Biochemist: A lone arginine stands out at this site, on a loop beside a largely hydrophobic surface. The target is Replication factor A protein 3 from the Elliptochloris clade: MALSTPDPRVNFSLLERFVGQRVCLVGRVEDTASNFATVLAADGGKVKVKLSRPADFDSSFVEFIGTVDAPNQITEIDRTSFGNTFELSTYNELCKLSCGEHGVIFA

The starting design is a 65-residue minibinder: QSLIERFKKVDLDSKEAVRDFVKEILGEFRGKISPDDIEAVKKFLDKADLQILRIIIKDFLKRLQ

Here is the predicted structure of the unmutated complex.
Amino acid sequence: MALSTPDPRVNFSLLERFVGQRVCLVGRVEDTASNFATVLAADGGKVKVKLSRPADFDSSFVEFIGTVDAPNQITEIDRTSFGNTFELSTYNELCKLSCGEHGVIFA
Amino acid sequence: QSLIERFKKVDLDSKEAVRDFVKEILGEFRGKISPDDIEAVKKFLDKADLQILRIIIKDFLKRLQ
């Protein structure tokens, strides 16, 4: 896992803040192509994930570590399966706490 | 007494145990962060499920390393 500082946990709205930086995106994989997956982020935005591995997902919810290319796209560095159930709405609150209003606690 | 050693004793299958440990960690930040920030996190912890609580602990432990 990350070494000394965790990667920022982001939803769709937060991506623009982190263009060029490594982030942690958790979401529901909703569509795949050979090079991309469409991932439903915790706030309901859809993120295009440029895949570094085959689109052989074994669960609906996946944690991606990746670099933000654009406000709607990341390039995958790594993935971790989170299973087929996950509380995205509650996770969205974690994203907002860690990156926004109360980020000093999580930074 | 390190937080890592206390973490090893936490029953990770108990939502109450994990939540209590996270709240204990927040107490160590009292005086360094605003009371509004602490209260917002406490309210969130009361509704977070076990899976999300485990994520929070893992992220926090990375900061200690």

Structural biologist: That is the target's Arg9. All the structures and binding changes here are computed, and none is confirmed by measurement.

Biochemist: The first round makes the binder mutations p.Asp49Lys, p.Ile55Val and p.Arg63Ala. Asp49 sits near the target's like-charged Glu87, Ile55 packs against its Arg9, Phe82, Phe86 and Tyr91, and Arg63 hydrogen-bonds to its C-terminal backbone. Is predicted binding diminished?

Structural biologist: Yes, greatly. Lys49 gains a salt bridge to Glu87, but Val55 loses Phe86 and Tyr91, and Ala63 trades the C terminus for a backbone bond to target Ser4. The losses probably outweigh the new charge pair.

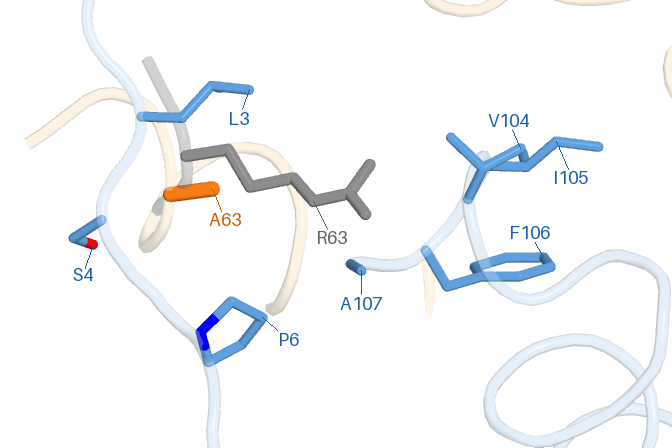
Binder p.Arg63Ala near target Ser4, Pro6 and Ile105 to Ala107, with the old side chain gray, the new one orange and target residues blue. Here and below, any dashes link polar atoms that lie close in one sampled model; the description keeps to bonds found in a majority of the models.

Biochemist: Ile33 touches target Val104 and Ile105, Phe44 lies along the target helix from Thr90 to Leu97, and Ile52 meets its Phe86, Thr90 and Tyr91. Verdict on p.Ile33Trp, p.Phe44Thr and p.Ile52Tyr?

Structural biologist: Severely detrimental, by prediction. The binder cannot be placed reliably, so crowding by the new rings and lost hydrophobic bulk at 44 are only guesses.

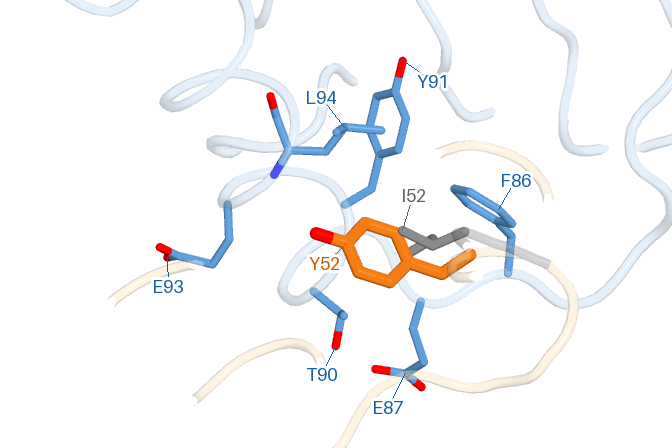
Binder p.Ile52Tyr with target Phe86, Thr90 and Tyr91.

Biochemist: Lys62 and Gln65 only graze the target's N-terminal loop. Do p.Lys62Leu and p.Gln65Asn enhance binding?

Structural biologist: No, predicted binding is about unaltered. Leu62 rests on target Pro6 and Asn65 brushes Ser4, contacts that seem too peripheral to matter.

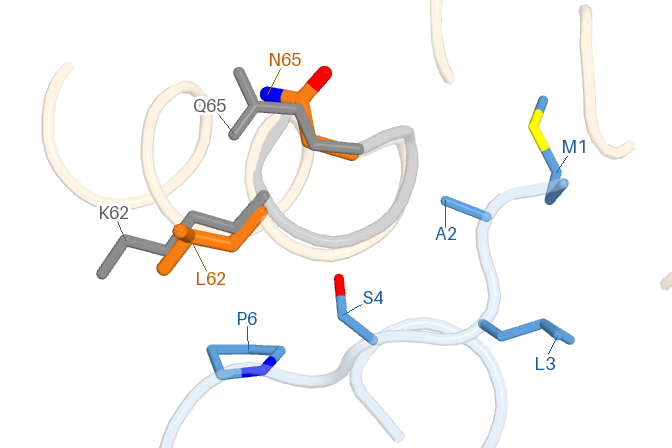
Binder p.Lys62Leu and p.Gln65Asn beside target Leu3, Ser4 and Pro6.

Biochemist: Lys47 forms a salt bridge with target Glu93, and Gln65 skims its Leu3 and Ser4. Would p.Lys47Arg with p.Gln65Arg tighten or loosen the grip?

Structural biologist: Neither, the model suggests. Both arginines make only glancing contact and the bridge disappears, so it may contribute little.

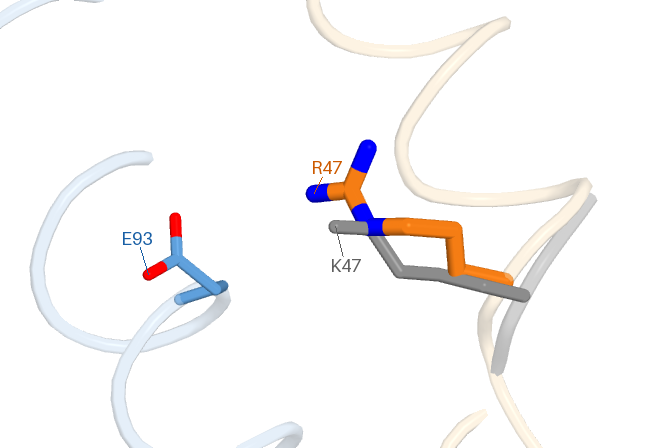
Binder p.Lys47Arg beside target Glu93.

Biochemist: Next, p.Phe44Leu and p.Arg63Ser replace the ring on the target helix and the arginine holding its C terminus. Is binding diminished?

Structural biologist: No, it is predicted to be essentially undiminished. Leu44 keeps target Leu94 and Leu97, and Ser63 touches Ala107. Neither large side chain appears essential.

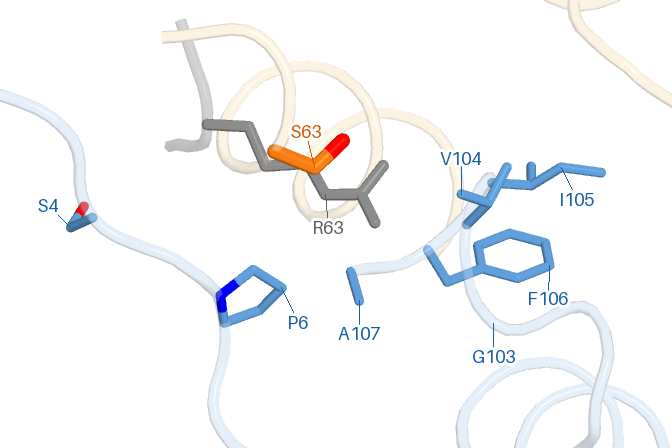
Binder p.Arg63Ser near target Pro6, Phe106 and Ala107.

Biochemist: In binder helix 3, Ala40 touches target His102, Val41 meets its Ile105 and Phe106, and Phe44 covers its helix. Verdict on p.Ala40Leu, p.Val41Met and p.Phe44Leu?

Structural biologist: Beneficial in the prediction, making this the current lead. Leu40 and Met41 both reach target Leu97, Met41 keeps Phe106, and Leu44 lies against Glu93 and Leu94. Binder Phe60 also gains target Phe106. Longer nonpolar chains plausibly cover this patch better, though no mutation is isolated.

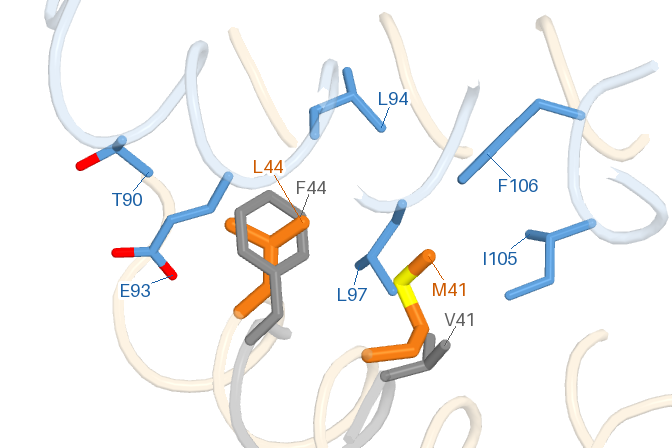
Binder p.Phe44Leu and p.Val41Met among target Glu93, Leu94, Leu97 and Phe106.

Biochemist: In that lead, Ile33 contacts target Ile105, Leu44 its Glu93 and Leu94, and Ala48 just reaches its Thr90. Do p.Ile33Phe, p.Leu44Ala and p.Ala48Asn enhance binding?

Structural biologist: No, they sharply reduce predicted binding. Phe33 shifts to target Phe106, while Ala44 and Asn48 hold no lasting contact. Alanine is probably too short, and neighboring contacts rearrange too.

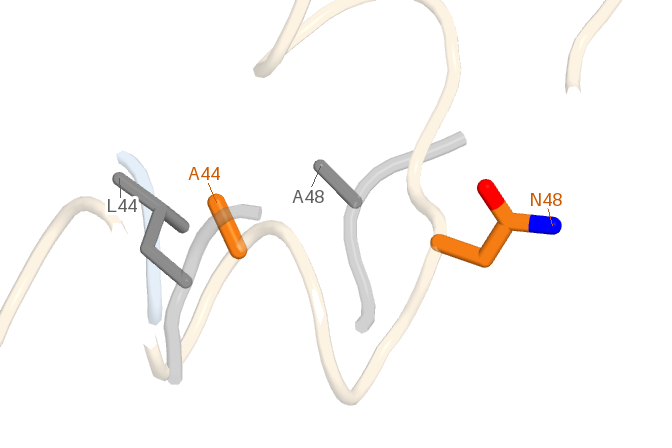
Binder p.Leu44Ala and p.Ala48Asn, with the old binder laid onto the new pose and no target residue close enough to draw.

Biochemist: Ile55 sits against the target's aromatic cluster, and Asp59 pairs with its Arg9. Would p.Ile55Val with p.Asp59Arg tighten or loosen the grip?

Structural biologist: Loosen it considerably, by prediction. Valine again loses target Phe86 and Tyr91, and Arg59 touches Pro6 but puts positive charge beside Arg9. Repulsion and thinner packing likely both hurt.

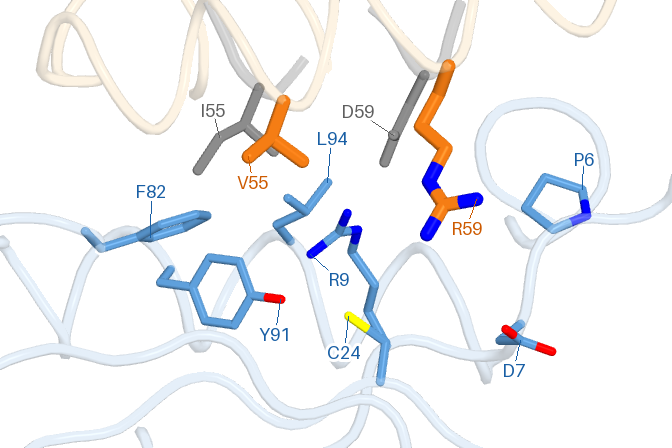
Binder p.Asp59Arg and p.Ile55Val near target Pro6, Arg9, Phe82 and Tyr91.

Biochemist: Asp37 hydrogen-bonds to target His102, while Leu44 and Ile56 share its Leu94. Is binding diminished with p.Asp37His, p.Leu44Ile and p.Ile56Trp?

Structural biologist: Yes, the model has it diminished. His37 swaps that bond for packing on target Leu97 and Ile105. Trp56 keeps Leu94, but Ile44 loses it, and binder Met41 leaves Leu97 and Phe106. The new shapes may disturb their neighbors' fit.

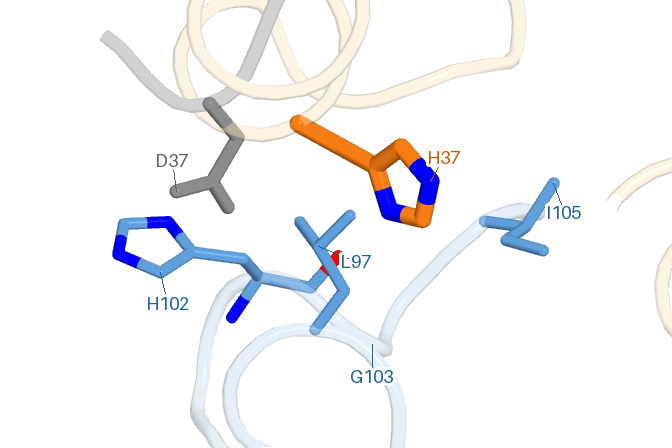
Binder p.Asp37His near target Leu97, His102 and Ile105.

Biochemist: Consider p.Asp37Asn, p.Ile55Tyr and p.Arg63Phe. Asp37 holds target His102, Ile55 meets the aromatic cluster, and Arg63 now bonds to the target's Val104 backbone. Verdict?

Structural biologist: Strongly detrimental, as computed, with no trustworthy arrangement of the complex. Tyrosine might overfill the space at 55, but there are no contacts to judge by.

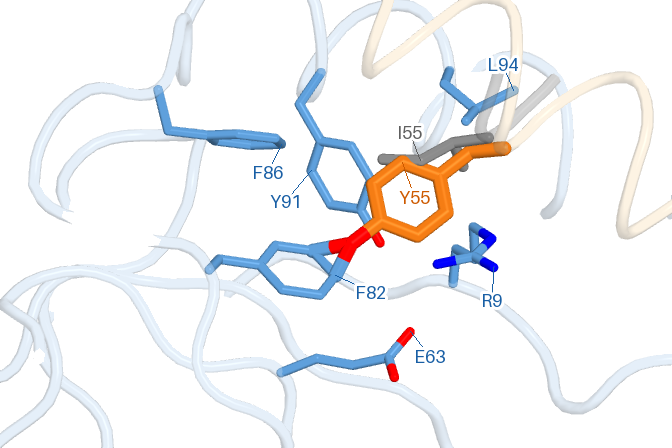
Binder p.Ile55Tyr among target Arg9, Phe82, Phe86 and Tyr91.

Biochemist: Phe29, in binder helix 2, has no stable contact, while Arg63 engages target Val104 and Phe106. Do p.Phe29Lys and p.Arg63Ser enhance binding?

Structural biologist: Yes, they enhance predicted binding, and both join the current lead. Lys29 hydrogen-bonds to the backbone of target Ala107, and Ser63 nestles against Phe106. Lysine should suit a chain end with its carboxylate, and serine may leave it room, but their effects aren't separated.

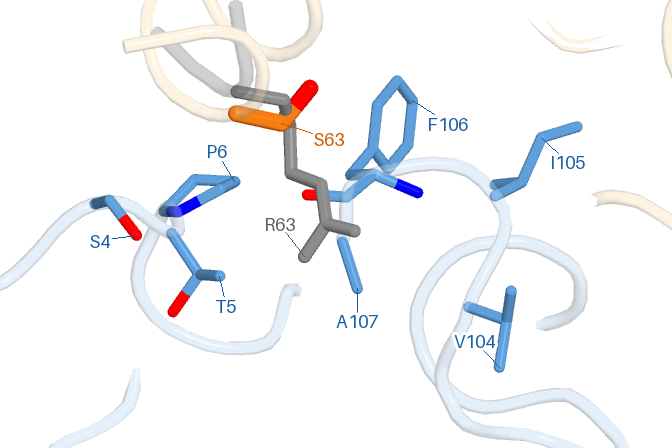
Binder p.Arg63Ser near target Ile105, Phe106 and Ala107.

Biochemist: Ile55 still meets the aromatic cluster, Lys58 has no regular partner, and Ser63 touches target Phe106. Would p.Ile55Met, p.Lys58Leu and p.Ser63Lys tighten or loosen the grip?

Structural biologist: The prediction is that they loosen it. Met55 keeps isoleucine's partners, Leu58 finds none, and Lys63 moves to target Ala107. Binder Lys62 ends up near target Arg9, a possible source of repulsion.

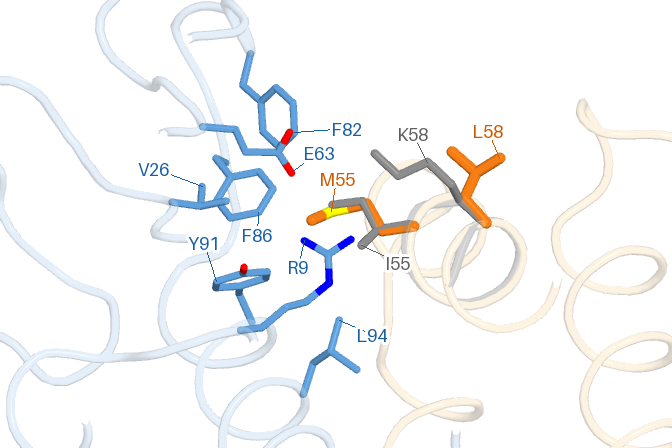
Binder p.Ile55Met and p.Lys58Leu near target Arg9, Phe82, Phe86 and Tyr91.

Biochemist: Leu40 rests on target Leu97, Lys62 on its Pro6, and Gln65 grazes its Ser4. Is binding diminished with p.Leu40Gln, p.Lys62Phe and p.Gln65His?

Structural biologist: No, it is computed to be about the same. Gln40 scarcely reaches Leu97, Phe62 keeps Pro6, and His65 makes no lasting contact. These positions look fairly tolerant.

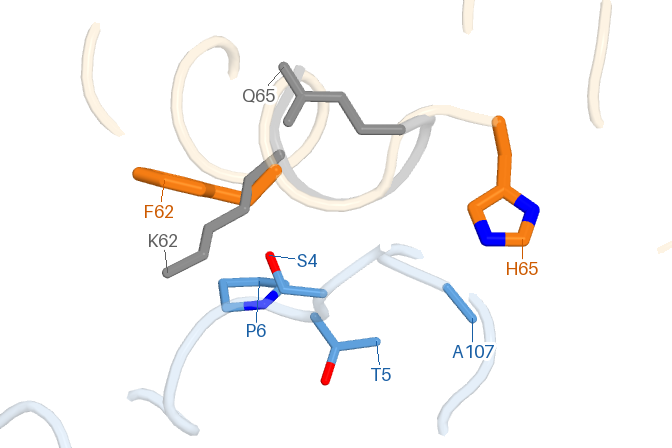
Binder p.Lys62Phe and p.Gln65His near target Ser4 and Pro6.

Biochemist: Phe60 now spans target Ile105 and Phe106, with Lys62 on its Pro6. Verdict on p.Phe60Met and p.Lys62Leu?

Structural biologist: Detrimental, in the model. Leu62 keeps Pro6, but Met60 loses Ile105. Since leucine at 62 appears in an earlier neutral round, the missing ring is the likelier cause.

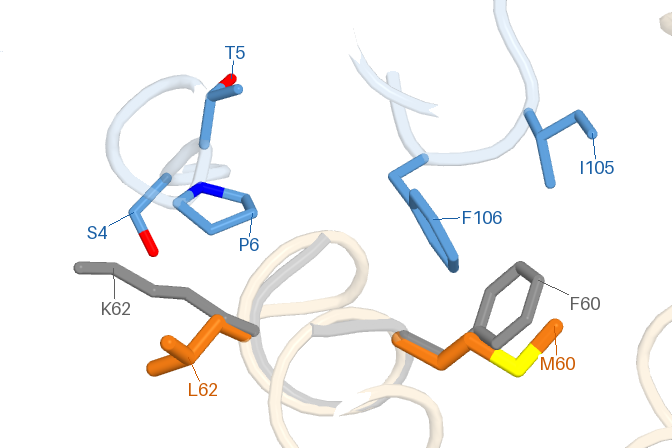
Binder p.Lys62Leu and p.Phe60Met near target Pro6, Ile105 and Phe106.

Biochemist: Asp36 and Glu39 have no consistent target contact, and Ala48 skims target Thr90. Do p.Asp36Glu, p.Glu39Arg and p.Ala48Ser enhance binding?

Structural biologist: Yes, predicted binding improves, and all three enter the current lead. Glu36 and Arg39 stay off the target and Ser48 still skims Thr90, so contacts don't explain it. They might stabilize binder helix 3.

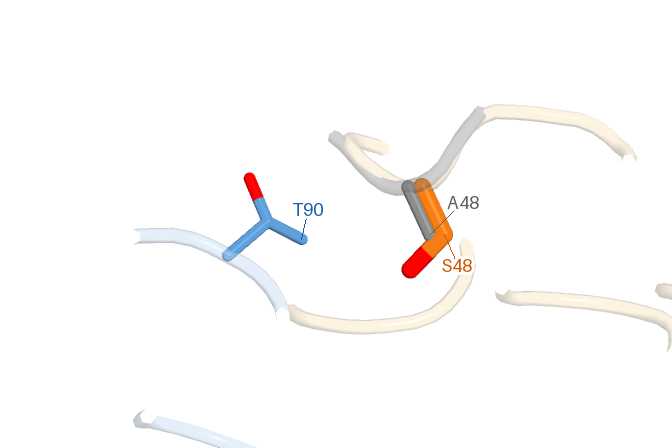
Binder p.Ala48Ser beside target Thr90.

Biochemist: Ser2 is off the interface, Asp37 now only brushes target Leu97 and Ile105, and Gln65 its Ser4. Would p.Ser2Thr, p.Asp37Gly and p.Gln65Asn tighten or loosen the grip?

Structural biologist: Loosen it, the model says, although binder Ser34 and Leu40 gain target His102. Thr2 stays clear, Gly37 grazes His102, and Asn65 skims Leu3 and Ser4. Glycine may weaken helix 3, but the contacts give no clear reason.

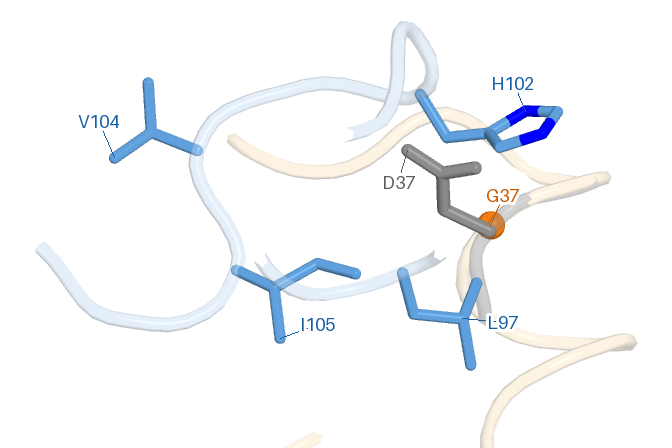
Binder p.Asp37Gly near target Leu97, His102 and Ile105.

Biochemist: Ile33 contacts target Ile105, Lys62 its Leu3 and Pro6, and Ser63 hydrogen-bonds to its Phe106 backbone. Is binding diminished with p.Ile33Met, p.Lys62Leu and p.Ser63Ile?

Structural biologist: Yes, predicted binding falls steeply. Met33 keeps Ile105 and Leu62 keeps Pro6. Ile63 lies against Pro6 and Phe106 without serine's hydrogen bond, and binder Lys29 loses its bond to target Ala107. Releasing the target's C terminus is a plausible cause.

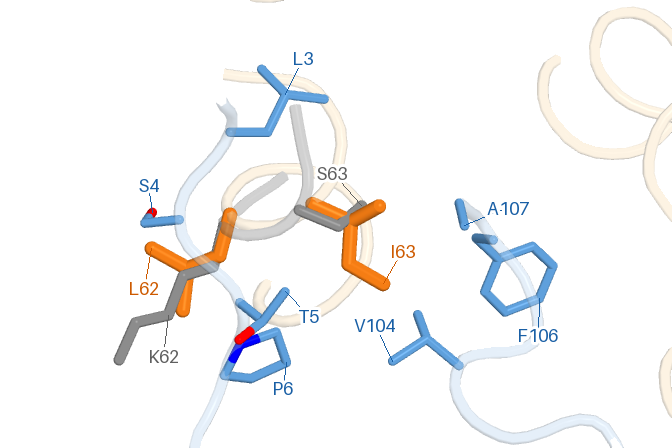
Binder p.Ser63Ile and p.Lys62Leu near target Pro6, Phe106 and Ala107.

Biochemist: Which design comes out best?

Structural biologist: The current lead, carrying p.Phe29Lys, p.Asp36Glu, p.Glu39Arg, p.Ala40Leu, p.Val41Met, p.Phe44Leu, p.Ala48Ser and p.Arg63Ser. It has a confidently modelled interface and is predicted to bind far better than the start: QSLIERFKKVDLDSKEAVRDFVKEILGEKRGKISPEDIRLMKKLLDKSDLQILRIIIKDFLKSLQ

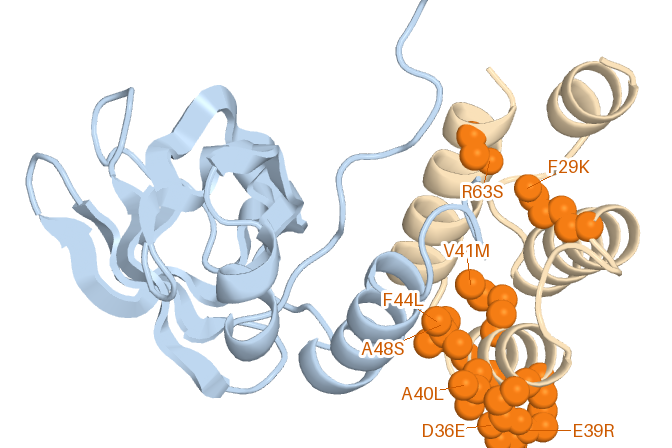
The final complex, with the target pale blue, the binder pale orange and side chains that differ from the start as orange spheres.

Biochemist: So what does this target want from a binder?

Structural biologist: The predictions favor a hydrophobic center with polar anchors. On binder helix 4, Ile52 and Ile55 cover target Phe86 and Tyr91, Ile56 meets Leu94, and aromatic Phe60 spans Ile105 and Phe106. On helix 3, medium-sized nonpolar chains, Met41 and Leu44 with the more dispensable Leu40, cover target Leu94 and Leu97. Around them, acidic Asp59 pairs with target Arg9, Gln51 bonds to the Phe82 backbone, and Lys29 and a small polar Ser63 hold the C terminus.

The predictions disfavor positive charge near target Arg9, very small side chains at binder position 44, and replacing binder Ile33, Asp37 or Ile55, while positions 62 and 65 offer little gain. Every round combines mutations, so each preference remains an inference.